# Tuning a nanobody against methionine aminopeptidase

The target was methionine aminopeptidase from Bacteria candidate phyla.

Target sequence: MPISIKTKQEIAILREGGKRLAEILRAVAAEVKAGVSTHALNDLAEKLITERGDTPSFLGYSPSGAKRPFPAALCVSVNDEVVHGIPNETEKFLKEGDIVTLDAGLIHQGLFTDSAITVGVGKINEKAQKLIDVTKKSLSVGIKAVRAGATTGDIGYAIEKFVKPFGYGIVRELAGHGVGYAVHEEPFVPNFGKRGEGVVLKAGMVLAIEPMLNEGGAVVKLASDGYTYRTRDGSRSAHFEHTVVVTENGSDILTAS

Starting nanobody, numbered sequentially along the chain: QVQLQESGGGLVQAGGSLTLSCAVSGLTYSINAVGWFRQAPGKEREFVAAIFWLAGDTYYTDSVKGRFTISRDNAKNTVFLQMNSLKPEDTAVYYCAAKPWTPQGDIDDVDAYIYWGQGTQVTVSS

Structure prediction before any mutation:
């Protein structure tokens, strides 16, 4: 598949969808507290997406290799769950000291955006807060490497170089990706790499950049539900994601309010 | 879009060594990992070892740890499987395979690998 360049009109639609998604994730995050069910967080996300006329992009989505469609609007990934946690198949309640990643996508006027944040549940320990802060900063570092003429390797290199002194595992199995016409498009955007390698970025490309960092080693394992990835060593994992558009001299974050 | 070609199989005595090669061509930036799988007669294809294409991290099934080494020659887009201390139980057709970037599938899951070589026979005699 050729890597798409979105038009000015498409970027305007993506910007509105991204703003809506950012507002929705903030509203769902405001409901994170000890005792809240993951099912309730998903119901809220689905309601907020649909009441404005948009569609949850994850609900019913079957990515390559999946044995069944994703059954929810929101991924809720707690502690050692890296990504794609299913919020609504078992009763799960958040507990004081947990960290939780909220990851959602929506379709606005036929175009897709994707974003994720990790927040603490009540008071969390210093190691957990540091993981969250470093992961969030690593996303900013990756975004700052985006411009026309840079490569996907430049993005991954910037993230990896920033993360290295903290000793966190950078997940290998998963990557950022193109987005806009579908949930997942080329190019893939690894969270590690070498300068100058990979795909050359062009203005109008739309990318999801999404570092996933583990307190321990990088290795993950797919759970029996077919979707949840966990750290193999049980360490906590944090995940932040923005949808951005490549510009001539940088990028614009589309999933900002 | 990705093609793989194995070489290096053959007959070897128990305790001996053999090196398998996998030449990888095509859209290599689309590859997450390259792995070796094997299939003995009457058995299902099983994971042996894998290397992440960019990161270089390696993973092994328990039965080969300490005996087999997977590596990549970055300049030639070639992945190697060095097999030492071979046992008759290692007799199988060995397949090189590539796992693309996808949101689904573990490094050791045969179903996560969608590009496959033709296979090369390794026979270890007692």
């Amino acid at each position: 598949m050729p890597i798409s360049i979105k038009t000015k009109q498409e970027i305007a639609i993506l910007r509105e969808g991204g703003k809506r998604l950012a507002e929705i994730l903030r509203a769902v995050a405001a409901e994170v507290k000890a005792g809240v069910s993951t099912h309730a967080l998903n119901d809220l996300a689905e309601k907020l997406i649909t009441e404005r006329g948009d569609t949850p992009s994850f609900l019913g989505y079957s990515p390559s290799g999946a044995k069944r469609p994703f059954p929810a609007a929101l991924c809720v990934s707690v502690n050692d769950e890296v990504v794609h946690g299913i919020p609504n198949e078992t009763e799960k309640f958040l507990k004081e000291g947990d960290i939780v990643t909220l990851d959602a996508g929506l379709i606005h006027q036929g175009l897709f955006t994707d974003s994720a944040i990790t927040v603490g549940v009540g008071k969390i320990n210093e190691k957990a807060q540091k993981l969250i802060d470093v992961t969030k900063k690593s996303l900013s570092v990756g975004i700052k490497a985006v411009r026309a003429g840079a490569t996907t390797g430049d993005i991954g290199y910037a993230i990896e170089k920033f993360v290295k002194p903290f000793g966190y595992g950078i997940v290998r199995e998963l990557a950022g990706h193109g987005v806009g016409y579908a949930v997942h498009e080329e190019p893939f955007v690894p969270n590690f790499g070498k300068r100058g390698e990979g795909v050359v970025l062009k203005a109008g490309m739309v990318l999801a950049i999404e570092p996933m960092l583990n307190e321990g080693g990088a290795v993950v394992k797919l759970a029996s539900d077919g979707y949840t990835y966990r750290t193999r060593d049980g360490s906590r994992s944090a995940h932040f994601e923005h949808t951005v558009v490549v510009t001539e001299n940088g990028s614009d974050i589309l999933t900002a309010s | 879009q990705v093609q793989l070609q194995e070489s290096g199989g053959g007959l070897v005595q128990a305790g001996g060594s053999l090196t398998l090669s996998c030449a990888v061509s095509g859209l290599t930036y689309s590859i997450n990992a390259v792995g070796w799988f094997r299939q003995a007669p009457g058995k299902e294809r099983e994971f042996v070892a894998a290397i992440f294409w960019l990161a270089g991290d390696t993973y092994y099934t328990d039965s080969v740890k300490g005996r087999f080494t997977i590596s990549r020659d970055n300049a030639k887009n070639t992945v190697f499987l060095q097999m030492n201390s071979l046992k008759p139980e290692d007799t199988a057709v060995y397949y090189c395979a590539a796992k693309p970037w996808t949101p689904q599938g573990d490094i050791d899951d045969v179903d996560a690998y969608i590009y496959w070589g033709q296979g090369t026979q390794v026979t270890v005699s007692s």

All structures and outcomes here were predicted by computer, and none was measured in the laboratory.

## Y29S/F52R

The double mutant Y29S/F52R was predicted to be very harmful relative to the starting design. In the binder, Y29 of CDR1 had only grazed target E186 and V199, while F52 of CDR2 had rested against target R172 and E173. The mutant could not be placed reliably. An arginine beside R172 might have been repelled, but neither change was tested alone.

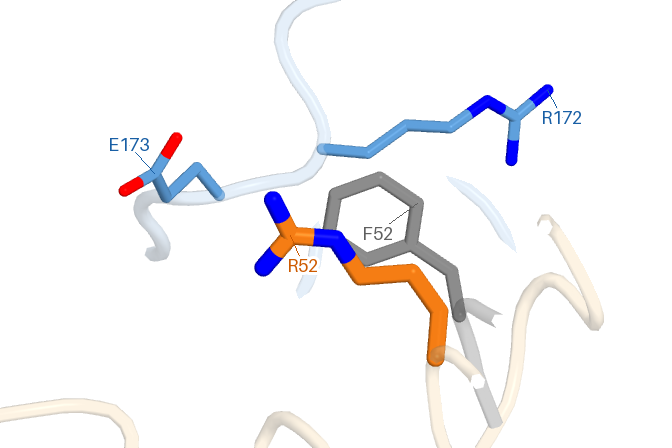
F52R beside target R172 and E173, with the old side chain in gray, the new one in orange and target residues in blue. The close-ups each come from a single predicted structure, whose polar contacts are dashed; some don't hold up in repeat predictions, and the text doesn't count them.

## F52Y/D57F

The calculation strongly disfavored F52Y/D57F. Both CDR2 positions had met target R172, F52 through packing and D57 through a salt bridge. The changes added a hydroxyl to one and replaced the other's negative charge with a hydrophobic ring. No dependable complex emerged, so the lost charge pairing was only a possible cause.

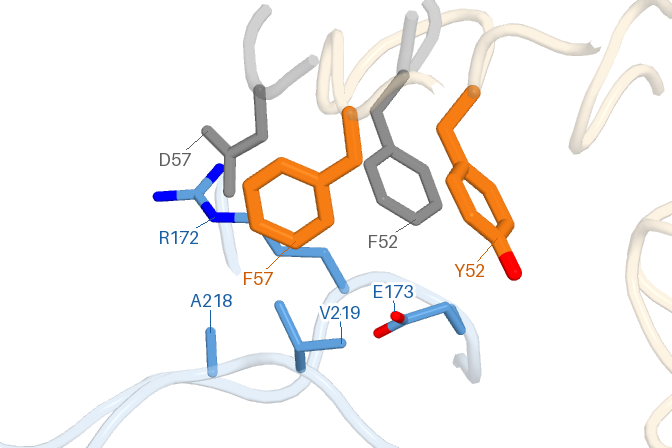
F52Y/D57F near target R172, E173, A218 and V219.

## T102G

T102G, in CDR3, was predicted to be severely damaging. The threonine had only brushed target S64, E173 and L174, which did not explain why the mutant lacked a credible binding mode. Glycine allows more backbone freedom and may have loosened this version of the loop.

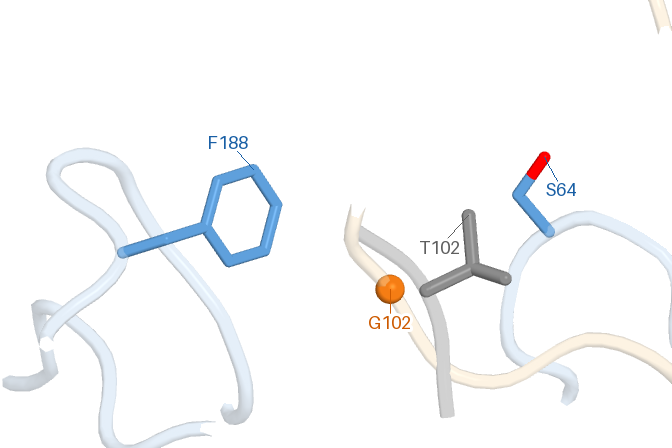
T102G with target S64 and F188.

## D57Q

With D57Q, the modelled interface deteriorated sharply, and the nanobody's placement became uncertain. Glutamine can form hydrogen bonds, but it lacks the charge needed for the salt bridge to target R172. This single change suggested that polarity alone was not enough at binder position 57.

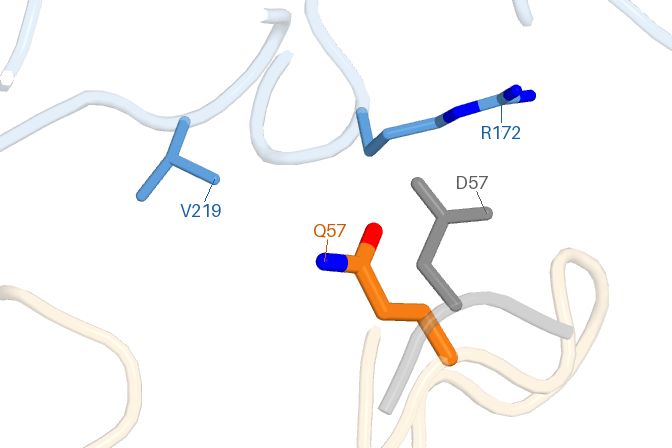
D57Q next to target R172 and V219.

## P103V

P103V outperformed the starting design in silico and became the best design so far. The CDR3 proline had lain against target P63 and made a backbone hydrogen bond to target Y229, whereas valine only skimmed target S64 and G65. Elsewhere, binder Q104 gained a hydrogen bond to the backbone of target G226, and binder D106 lost its salt bridge to target K221. Valine's own contacts did not explain the gain, but removing the rigid proline may have let the loop settle differently.

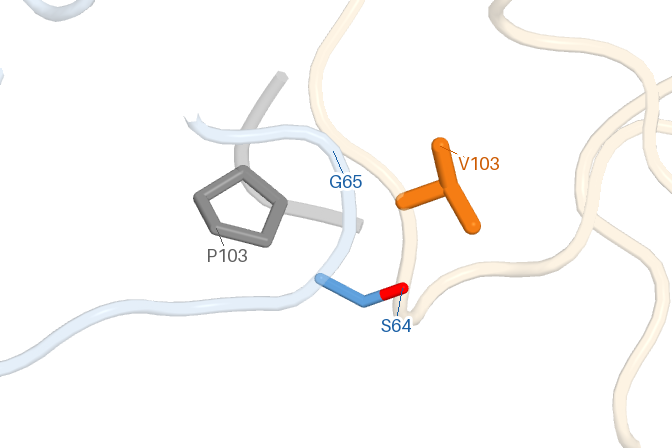
P103V near target S64 and G65, with the old binder overlaid on the new pose.

## V103S

V103S was predicted to be harmless, but it offered no advantage, so valine stayed. Serine made light contact with target S64 and Y229, much as valine had with S64 and G65. Since a small polar residue did about as well, hydrophobicity seemed unimportant here.

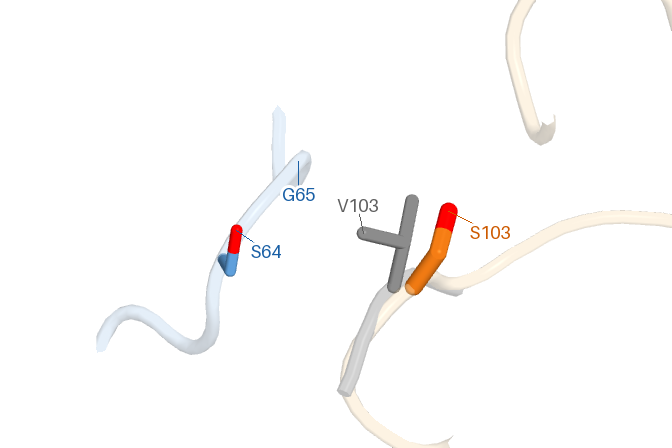
V103S alongside target S64 and G65.

## W101N

W101N underperformed the best design so far in silico. The CDR3 tryptophan had spread across target E173, L174, A175, F188 and P190, a mostly nonpolar patch. Asparagine retained only F188, and binder T102 lost its own packing against that residue. A short amide was probably a poor substitute for the broad indole ring.

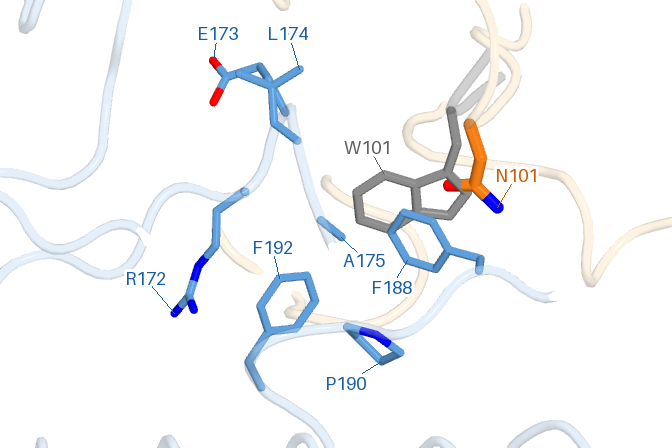
W101N amid target E173, L174, A175, F188 and P190.

## L54Y

The CDR2 change L54Y was disfavored by the calculation. Leucine had sat snugly against target F192, which tyrosine hardly contacted. A new salt bridge between binder D106 and target R232 did not compensate. The compact, branched leucine seemed to fit this spot better than a long, flat ring.

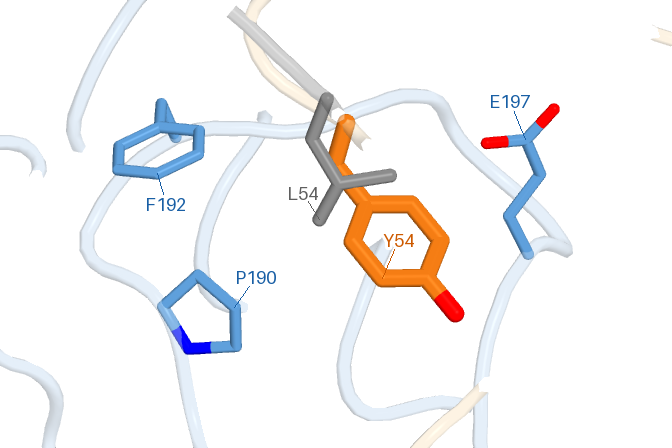
L54Y near target P190, F192 and E197.

## G105F

G105F was predicted to be harmful. The CDR3 glycine had made a backbone hydrogen bond to target Y229. Phenylalanine gained packing against target G65 but gave up that bond, perhaps because the backbone shifted to accommodate the ring.

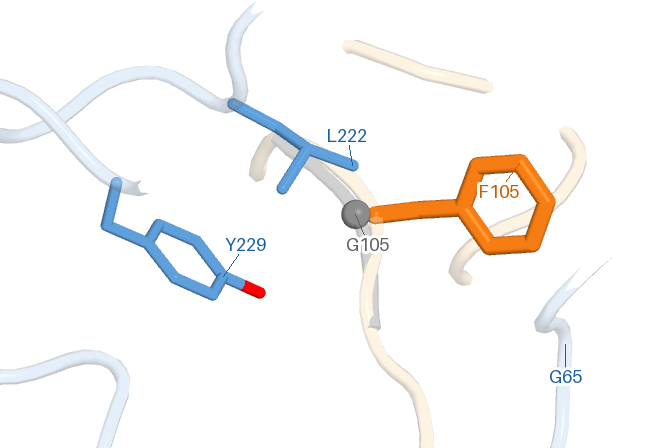
G105F with target G65, L222 and Y229.

## F52K

F52K fell far behind the best design so far in silico and yielded no trustworthy complex. It replaced the ring that had lain against target R172 and E173 with a flexible, positively charged chain. Lost packing, repulsion from R172, or both could have been responsible.

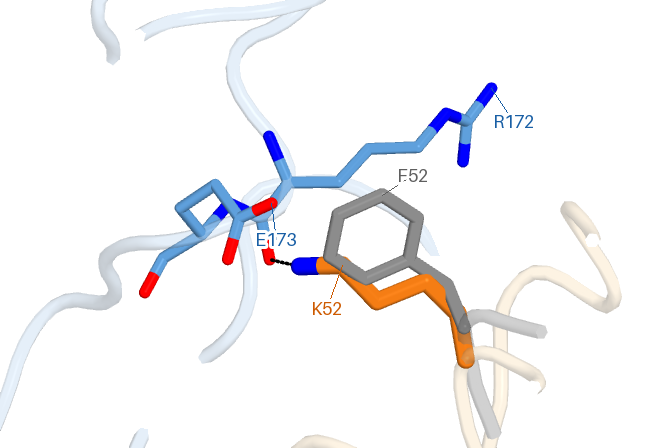
F52K beside target R172 and E173.

## G105L

The modelled interface improved with G105L, which was carried forward alongside P103V. Like phenylalanine, leucine leaned on target G65, but it preserved the backbone hydrogen bond to target Y229. Binder Q104 gained a hydrogen bond to target H84 and packing against target L174, while losing its bond to target G226. Binder D106 recovered its salt bridge to target K221, and binder D108 lost the one to target R232. The contrast with G105F suggested that added bulk helped only when its shape suited the loop.

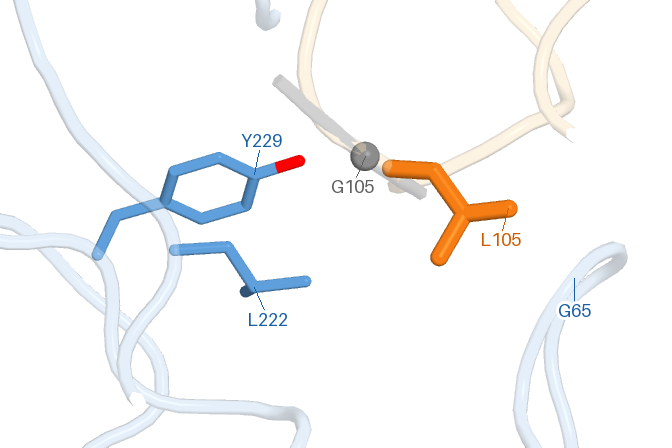
G105L with target G65, L222 and Y229.

## T102G/Q104R

T102G/Q104R was predicted to be damaging. Binder T102 had packed against target F188, which glycine scarcely reached. At position 104, arginine kept glutamine's contact with target P63 and its hydrogen bonds to target S64 and H84, and traded packing on L174 for H84, Y227 and Y229. Binder L105 lost its backbone bond to target Y229. This mutant could not show which change was costly.

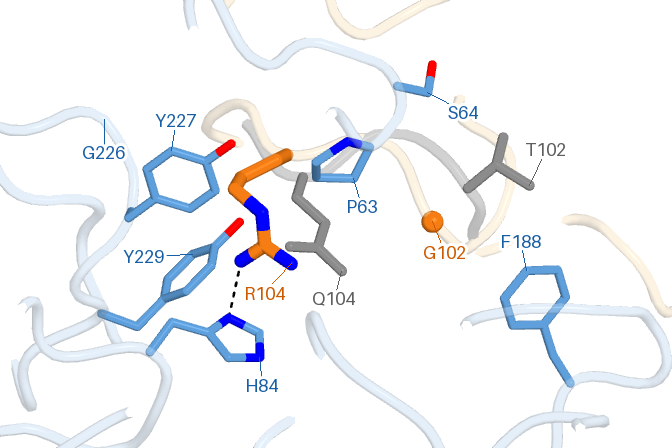
T102G/Q104R among target P63, S64, H84, F188, Y227 and Y229.

## Q104R

On its own, Q104R was also disfavored by the calculation. Arginine preserved glutamine's contacts and added a hydrogen bond to target H184, yet binder L105 again lost its backbone bond to target Y229. The longer side chain may have displaced the neighboring backbone, costing more than its extra bond returned.

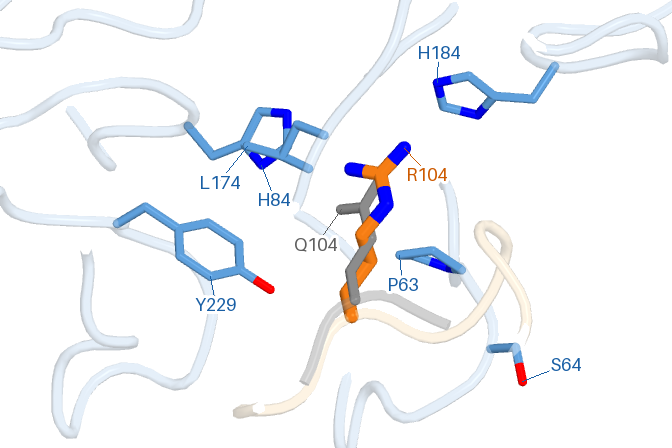
Q104R among target P63, S64, H84, L174, H184 and Y229.

## Y29F

Y29F was predicted to be tolerated, with no clear gain, and was not kept. The CDR1 ring shifted its contact from target V199 to the adjacent G198. The tyrosine hydroxyl appeared to contribute little.

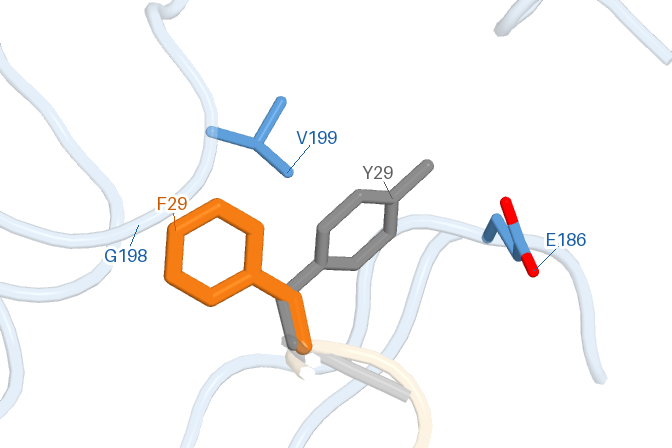
Y29F near target E186, G198 and V199.

## F52W

F52W was neutral in the calculation, so phenylalanine remained. Tryptophan covered the same target residues, R172 and E173. Binder Y29, N32 and W101 gained packing on target E186, F188 and H177, respectively. In return, N32 lost its hydrogen bond to the backbone of target R172, and W101 lost packing on target E173 and L174. These gains and losses apparently cancelled out.

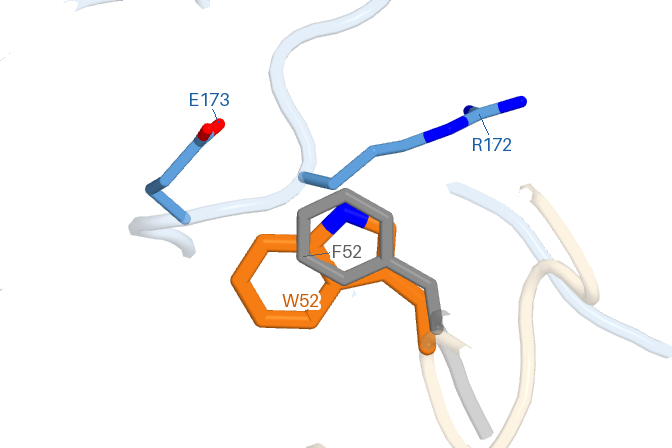
F52W beside target R172 and E173.

## W101M

W101M made the modelled interface deteriorate greatly. Methionine held on to target A175 and F188 but lost E173, L174 and P190. With both polar asparagine and hydrophobic methionine falling short, the patch seemed to need the size and flat shape of tryptophan.

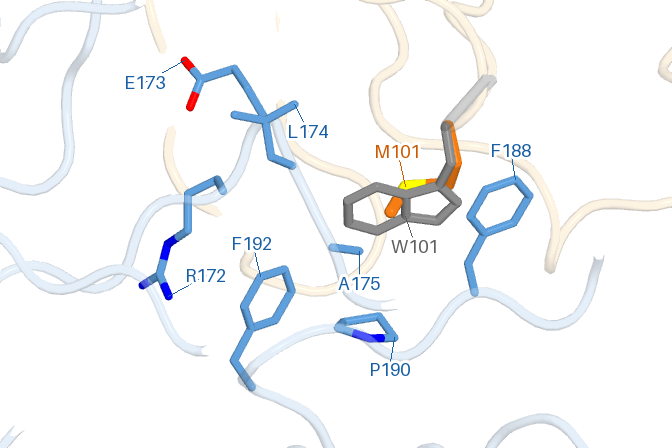
W101M amid target E173, L174, A175, F188 and P190.

## T102G/D106L

T102G/D106L was predicted to be advantageous, and both CDR3 changes were kept. Binder D106 had formed a salt bridge with target K221 and a hydrogen bond to the backbone of target L222. Leucine gave up these bonds but still packed against both residues and also reached target E173 and Y229. Glycine 102 made only glancing contact with target P63, S64 and F188. Nearby, binder V103 settled against target S64, and binder Q104 left target L174 to pack on target Y227 and bond to its backbone.

T102G had been severely damaging in the starting design. Leucine may have outweighed that cost, or flexibility may have suited the altered loop. Without a mutant carrying D106L alone, neither change could take the credit.

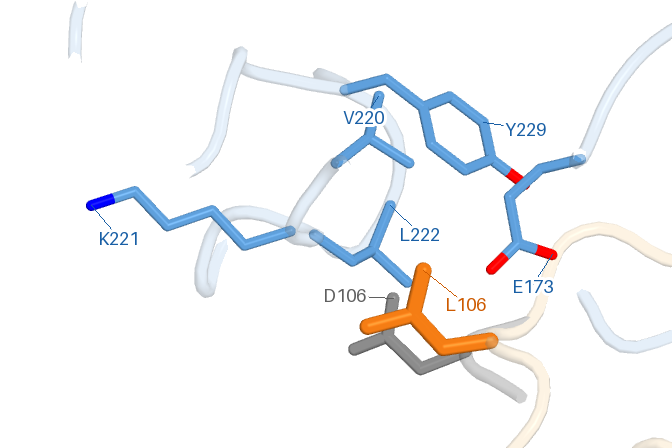
D106L with target E173, V220, K221, L222 and Y229.

## T102G/P103V/G105L/D106L

The best design overall carried T102G/P103V/G105L/D106L, all in CDR3. It far outperformed the starting nanobody in silico, and its interface was predicted with confidence.

Final sequence: QVQLQESGGGLVQAGGSLTLSCAVSGLTYSINAVGWFRQAPGKEREFVAAIFWLAGDTYYTDSVKGRFTISRDNAKNTVFLQMNSLKPEDTAVYYCAAKPWGVQLLIDDVDAYIYWGQGTQVTVSS

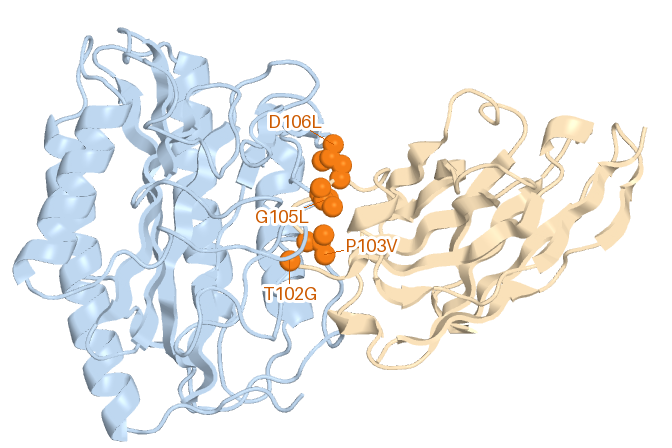
The whole final complex, with the target in pale blue, the binder in pale orange and the changed side chains as orange spheres.

## What the predictions favored for this target

Around target R172 and E173, the predictions favored a negative charge at binder position 57 and phenylalanine or tryptophan at 52. In the final model, binder N32 and K99 supported this region through a hydrogen bond and a salt bridge, respectively. The nonpolar target surface of L174, A175, F188, P190 and F192 was best served by tryptophan at binder position 101 and leucine at 54.

Further along CDR3, the calculation preferred valine or serine to proline at 103, glutamine at 104 for hydrogen bonding around target H84 and Y227, and leucine at 105 against target G65. Leucine at 106, against target K221, L222 and Y229, was favored together with glycine at 102. In CDR1, position 29 accepted tyrosine or phenylalanine.

The predictions argued against a positive charge at binder position 52, loss of the charge at 57, smaller side chains at 101, tyrosine at 54, arginine at 104, phenylalanine at 105, and glycine at 102 as a lone change to the starting loop.